Engineer: The target is the J domain of chaperone protein DnaJ from Francisella tularensis subsp. tularensis: CYYEILNVSKTASGVEIKRAYRKLAMEYHPDRNPGDKEAEIKFKEISEAYEILSDDSKRSRYDQFG

The starting minibinder is: NSAEELARLRRERARYQRRVKELIAKSDKIEDYRRALREVKRLKREAARLRRESPEVAEELADVFFFLVFLIWKLERKIEQ

Here is the predicted structure of the unmutated complex.
């Protein structure tokens, strides 16, 4: 579940989703974690979630069809 | 000054946000993606440097920085397809 991946409610606003992504990306982005495979996996995971949840139409389709 | 640099970086971020969306929708030319990737990486480094140098706008620059990190991820994923 993408909401769980970003640690936000299913009712989270776009602002809350952006803030959650930024917090997690600060921890896991490659500039801060060079060569760390676990951080790389986490960063890809949070980025996939953010891609869907940050775009209103992609989010709406995700909420409807999972 | 730092406010002017922030405004410039925000404009560049918006330009590349639109450019990346267009590339993903329309382009199958790998060189377009590689060129965009180099340019966005350069902007990210500039945003990181200005953020360290300008604490008065550090929060706003962090927003720009992490959006550029996200654009890089989108471009790299597409290049590796």
């Amino acid at each position: 579940c993408y909401y769980e991946i970003l640690n936000v409610s299913k009712t989270a606003s776009g602002v809350e989703i952006k803030r959650a992504y930024r917090k997690l990306a600060m921890e896991y982005h490659p500039d801060r974690n060079p060569g760390d495979k676990e951080a790389e996996i986490k960063f890809k995971e949070i980025s996939e979630a953010y891609e869907i949840l940050s775009d209103d139409s992609k989010r709406s389709r995700y909420d409807q069809f999972g | 000054n730092s406010a002017e640099e922030l405004a410039r970086l925000r404009r560049e971020r918006a330009r590349y946000q639109r450019r990346v969306k267009e590339l993903i929708a329309k382009s199958d030319k790998i060189e377009d993606y590689r060129r965009a990737l180099r340019e966005v990486k350069r902007l990210k480094r500039e945003a990181a440097r200005l953020r360290r140098e300008s604490p008065e706008v550090a929060e706003e620059l962090a927003d720009v920085f992490f959006f550029l990190v996200f654009l890089i991820w989108k471009l790299e994923r597409k290049i590796e397809q």

Analyst: All structures and binding effects here are computed predictions, not laboratory measurements.

Engineer: What does R51→Y do? This binder arginine, in helix 2, has no steady target contact.

Analyst: The candidate is predicted to bind worse, so the starting sequence remains the working design. Tyrosine makes no steady contact either, leaving the loss unexplained.

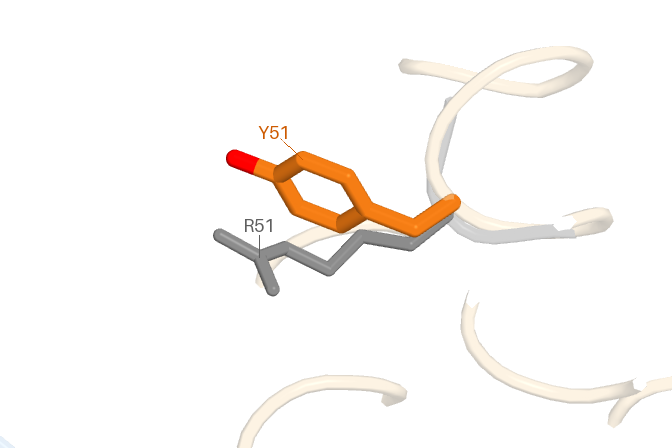
R51→Y, with the old side chain gray and the new orange; target residues, blue when drawn, are out of range. Dashes in these pictures mark polar contacts in a single prediction; the discussion ignores those that don't recur across predictions.

Engineer: And E59→D + F65→W + F66→V, in helix 3? E59 forms a salt bridge with target R22, F65 touches target H29, and F66 lies against target R22, A25, M26 and H29.

Analyst: The calculation disfavors it, and it is dropped. D59 keeps the bridge, W65 reaches target M26 and H29, and V66 meets target Y21, R22 and M26. Valine may cover this patch less well than a ring, but no swap is isolated.

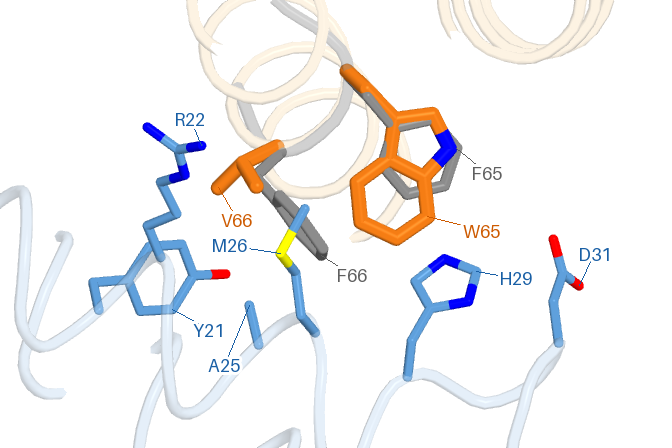
F66→V and F65→W near target R22, M26 and H29.

Engineer: What about A25→E, at a helix 1 position with no lasting target contact?

Analyst: Predicted binding is far weaker, so alanine stays. The binder cannot be placed reliably, and the contacts offer no reason why.

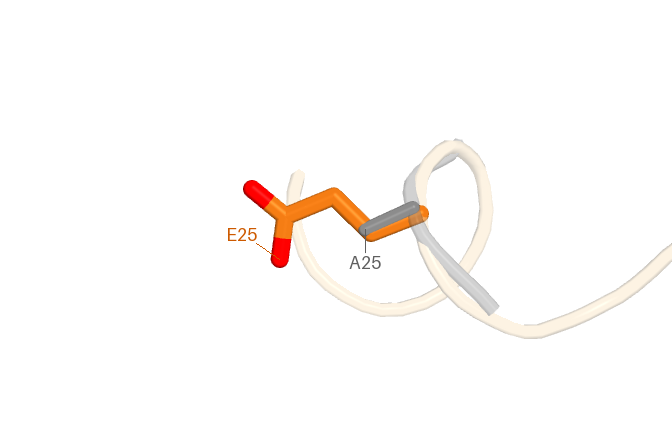
Binder A25→E, overlaid on the earlier pose.

Engineer: How does E59→L + V69→I + R77→N fare? These helix 3 residues meet target R22, F43 and E51, respectively.

Analyst: It is predicted to destabilize the complex greatly and is set aside. No trustworthy arrangement emerges. Leucine and asparagine cannot make the old salt bridges, a plausible cause, though isoleucine may contribute.

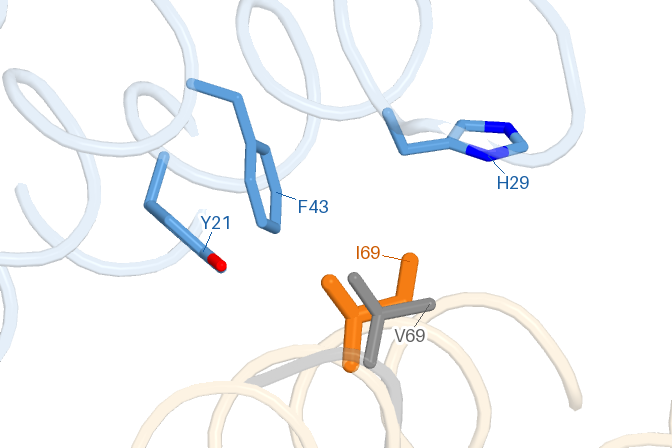
V69→I overlaid on the earlier pose, beside target Y21, H29 and F43.

Engineer: And K26→Y? This helix 1 lysine has no regular partner on the target.

Analyst: That is strongly disfavored by the calculation, so lysine stays. The binder's placement becomes uncertain, for no reason evident in the contacts.

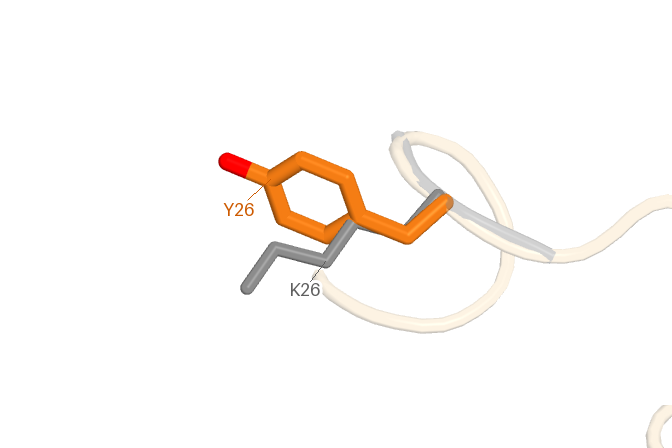
K26→Y, overlaid on the earlier pose.

Engineer: Take K44→R + V57→H + F67→E. Binder K44, in helix 2, forms a salt bridge with target D31; loop residue V57 and helix 3's F67 lack steady contacts.

Analyst: This candidate is predicted to bind more tightly and becomes the working design. R44 trades the bridge for a hydrogen bond to target H29, E67 hydrogen bonds to target Y50, and H57 finds no partner. Glutamate can accept a bond from tyrosine's hydroxyl, which may help, but the credit belongs to the set.

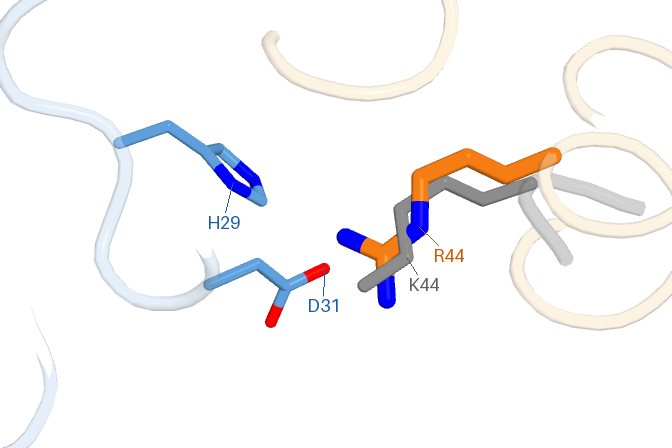
Binder K44→R beside target H29 and D31.

Engineer: On that background, what about A25→E + K26→Y + E76→T? Neither the helix 1 pair nor helix 3's E76 engages the target.

Analyst: Predicted binding is about the same, and the working design stands. The new residues also lack contacts. The earlier penalties at binder positions 25 and 26 do not recur, so they apparently depend on the surrounding sequence.

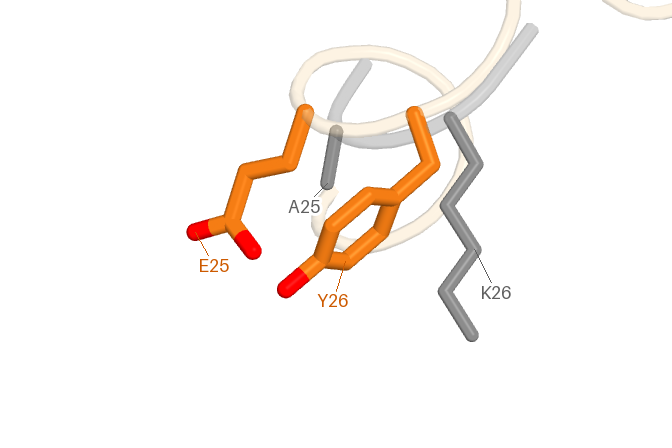
A25→E and K26→Y on the binder.

Engineer: And E59→R + V69→F + F70→A? E59 pairs with target R22, V69 touches target H29 and F43, and F70 rests against target Y21, Y50 and E51.

Analyst: It is predicted to bind far worse and is discarded. With no dependable pose, the causes are guesses: R59 could repel target R22, F69 could crowd its neighbors, and A70 could leave a hollow.

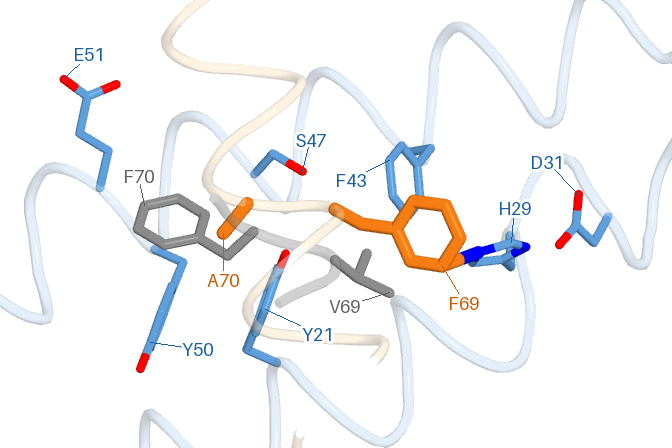
V69→F and F70→A near target Y21, H29, F43 and Y50.

Engineer: What happens with R44→F + F70→A + W73→S? R44 bonds to target H29, F70 meets target Y21, Y50 and E51, and helix 3's W73 spans target F43, S47, E48 and E51.

Analyst: The calculation heavily disfavors it, and nothing carries forward. No convincing complex appears. Removing both large rings probably sacrifices much buried surface, though the change at binder position 44 could matter too.

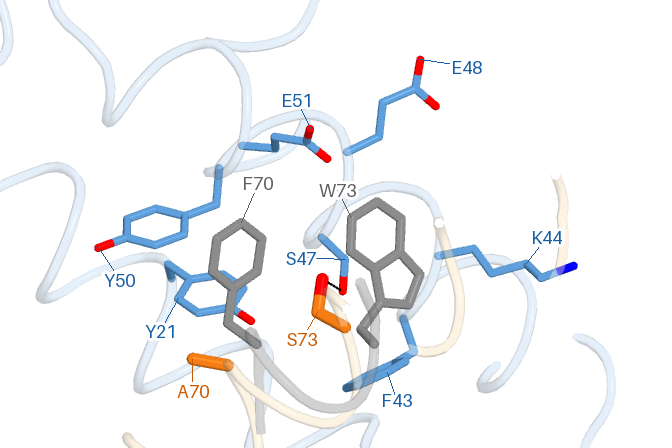
W73→S and F70→A near target Y21, F43, Y50 and E51.

Engineer: How about R44→K + A62→V + D63→S? Besides R44's bond to target H29, helix 3's A62 touches target R22, and D63 forms a salt bridge with it.

Analyst: Weaker binding is predicted, so these are not kept. Binder K44 regains target D31 and V62 still touches R22, but S63 only grazes target K18 and R22. Target H29 shifts from binder V69 to F65 and F66, and E67 bridges to target K18. Losing D63's charge may outweigh those gains.

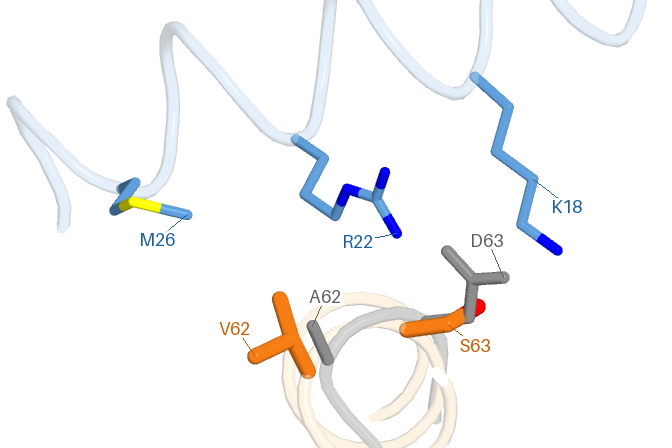
D63→S and A62→V beside target K18, R22 and M26.

Engineer: And N1→S, at the binder's tip, which has no steady target contact?

Analyst: The prediction is essentially unchanged, and asparagine stays. Serine likewise has no partner, consistent with that result.

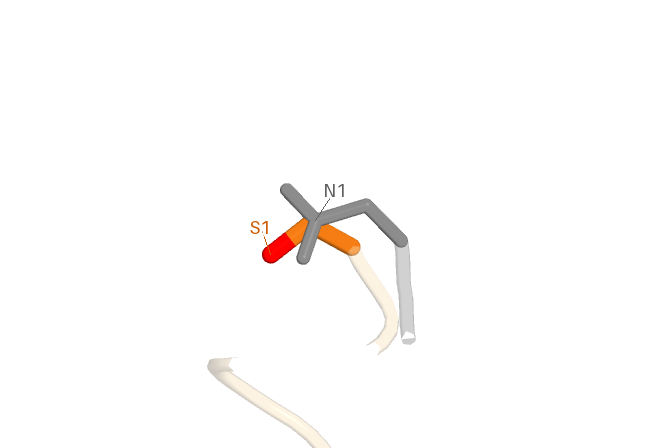
N1→S on the binder.

Engineer: What about R13→L, in helix 1, also without a steady contact?

Analyst: It is predicted to stabilize the complex and joins the working design. Leucine does not engage the target, so its contacts don't explain the gain. An effect on the binder's own fold is possible.

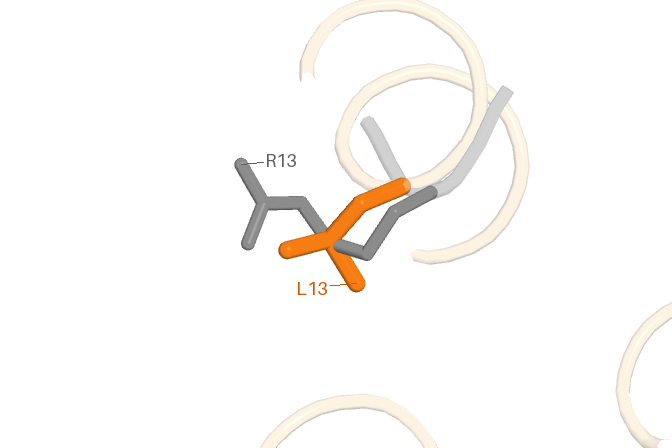
R13→L on the binder.

Engineer: What does F70→M do to the ring's site against target Y21, Y50 and E51?

Analyst: The candidate is predicted to bind much more weakly, so phenylalanine remains. M70 touches target Y21, S47 and Y50; binder K74 picks up E51, while W73 loses target F43. A flat, rigid ring probably fits the tyrosines and supports W73 better than flexible methionine does.

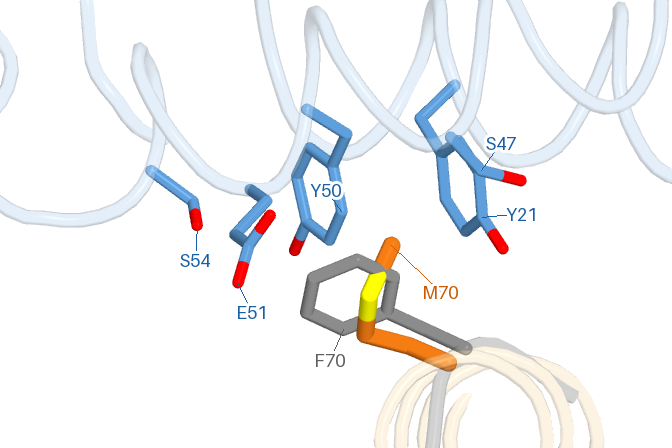
F70→M among target Y21, S47, Y50 and E51.

Engineer: And A25→E alone on this working design, where the alanine still lacks a target contact?

Analyst: It makes little predicted difference and is not adopted. Glutamate has no partner either. The same swap was heavily disfavored in the starting sequence, so a result need not transfer between backgrounds.

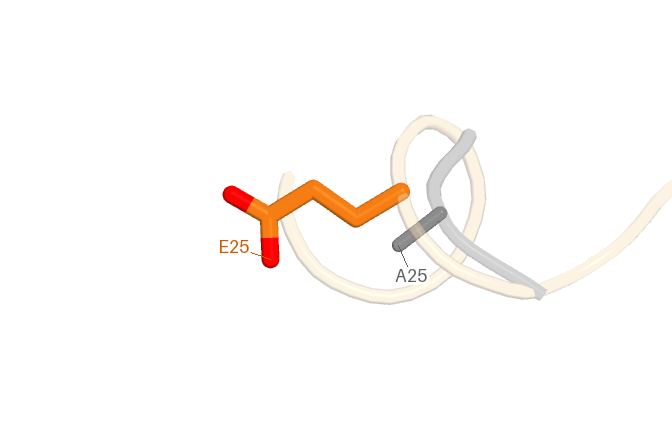
A25→E on the binder.

Engineer: Consider I30→V + R51→Y + S54→A. Binder I30 and R51 are in helix 2 and S54 is in a loop, none steadily touching the target.

Analyst: Computed binding stays about level, and the working design is unchanged. The replacements add no contacts. Y51's earlier cost is not apparent, whether because of the background or its companion swaps.

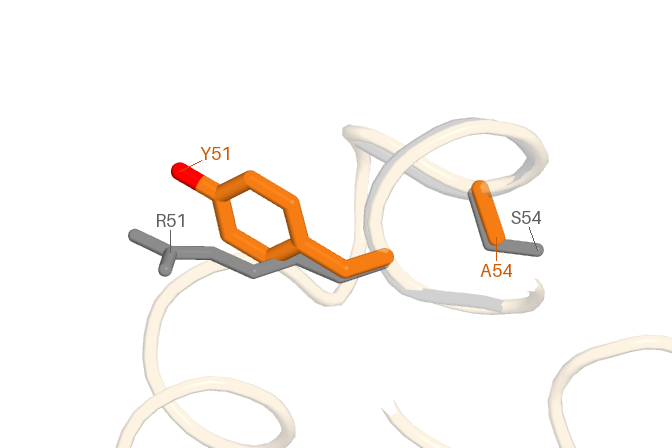
R51→Y and S54→A on the binder.

Engineer: What about A62→P + D63→W + F66→I? A62 touches target R22; D63 now touches target K18 and bridges to R19 and R22; F66 covers target R22, A25 and M26.

Analyst: A large destabilization is predicted, and the set is dropped. P62 scarcely reaches R22, W63 lies against the basic residues without pairing charges, and I66 adds target Y21. Binder F65 gains target M26 and H29, and E67 gains a bridge to K18 but loses packing against Y50. E59 loses its bonds to R22. Proline may distort helix 3 while tryptophan removes a useful charge, though their effects cannot be separated.

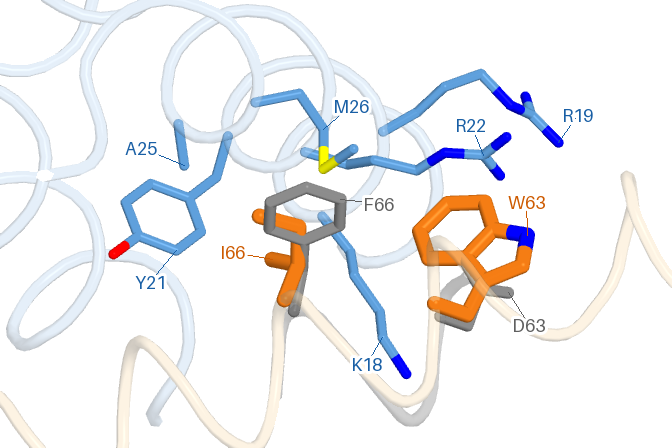
F66→I and D63→W near target K18, R19, R22 and M26.

Engineer: And E67→K? The glutamate lies against target K18 and Y50, hydrogen bonding to the latter.

Analyst: It is predicted to bind far worse, so glutamate stays. K67 loses the Y50 bond and brings positive charge close to K18, making repulsion a likely cause. Binder D63 switches from touching K18 to a salt bridge with it, while target R22 loses its A62 contact and its backbone hydrogen bond with E59.

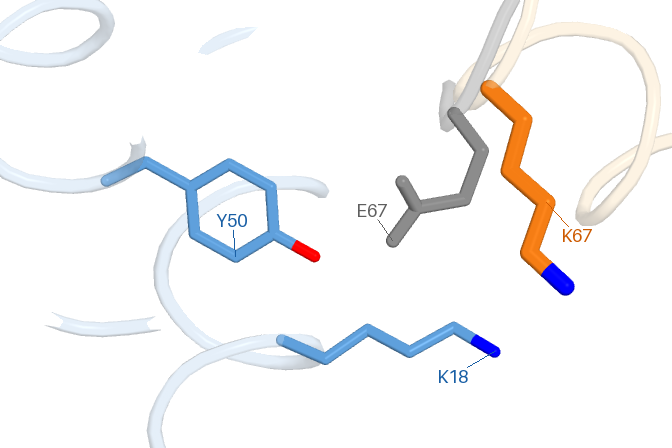
E67→K beside target K18 and Y50.

Engineer: Which design comes out best overall?

Analyst: The one carrying R13→L + K44→R + V57→H + F67→E, predicted to bind far better than the start, with a confidently modelled interface: NSAEELARLRRELARYQRRVKELIAKSDKIEDYRRALREVKRLRREAARLRRESPEHAEELADVFFELVFLIWKLERKIEQ

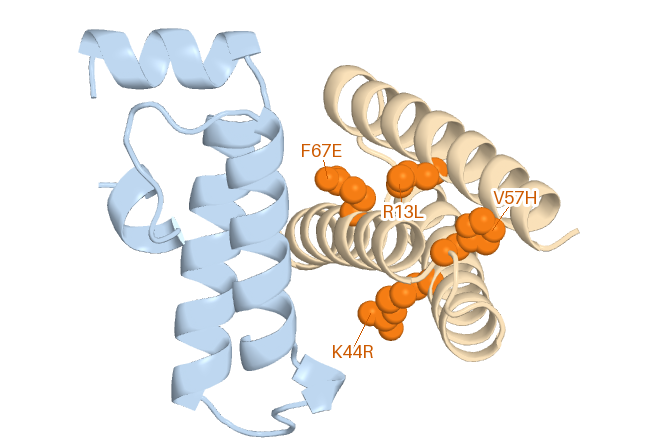
The final complex, with the target pale blue, the binder pale orange and changed side chains as orange spheres.

Engineer: What does this target want from a binder?

Analyst: The predictions favor a helix 3 with acidic and nonpolar patches. Binder E59, D63 and E67 face the target's basic K18, R19 and R22, with E67 also bonding to Y50. Small A62 sits against target R22, aromatic F66 covers R22, A25 and M26, and V69 meets H29 and F43. The rings of binder F70 and W73 cover the target's Y21, F43 and Y50 region. At the edges, binder R44 pairs with target H29 and D31, and R77 with target E51.

Single swaps argue most clearly against lysine at binder position 67 and methionine at 70. Combined swaps suggest avoiding lost salt bridges, smaller side chains in place of the interface rings, and proline in helix 3. Away from the interface, the calculation favors L13, but other effects there vary with the surrounding sequence and need checking in each design.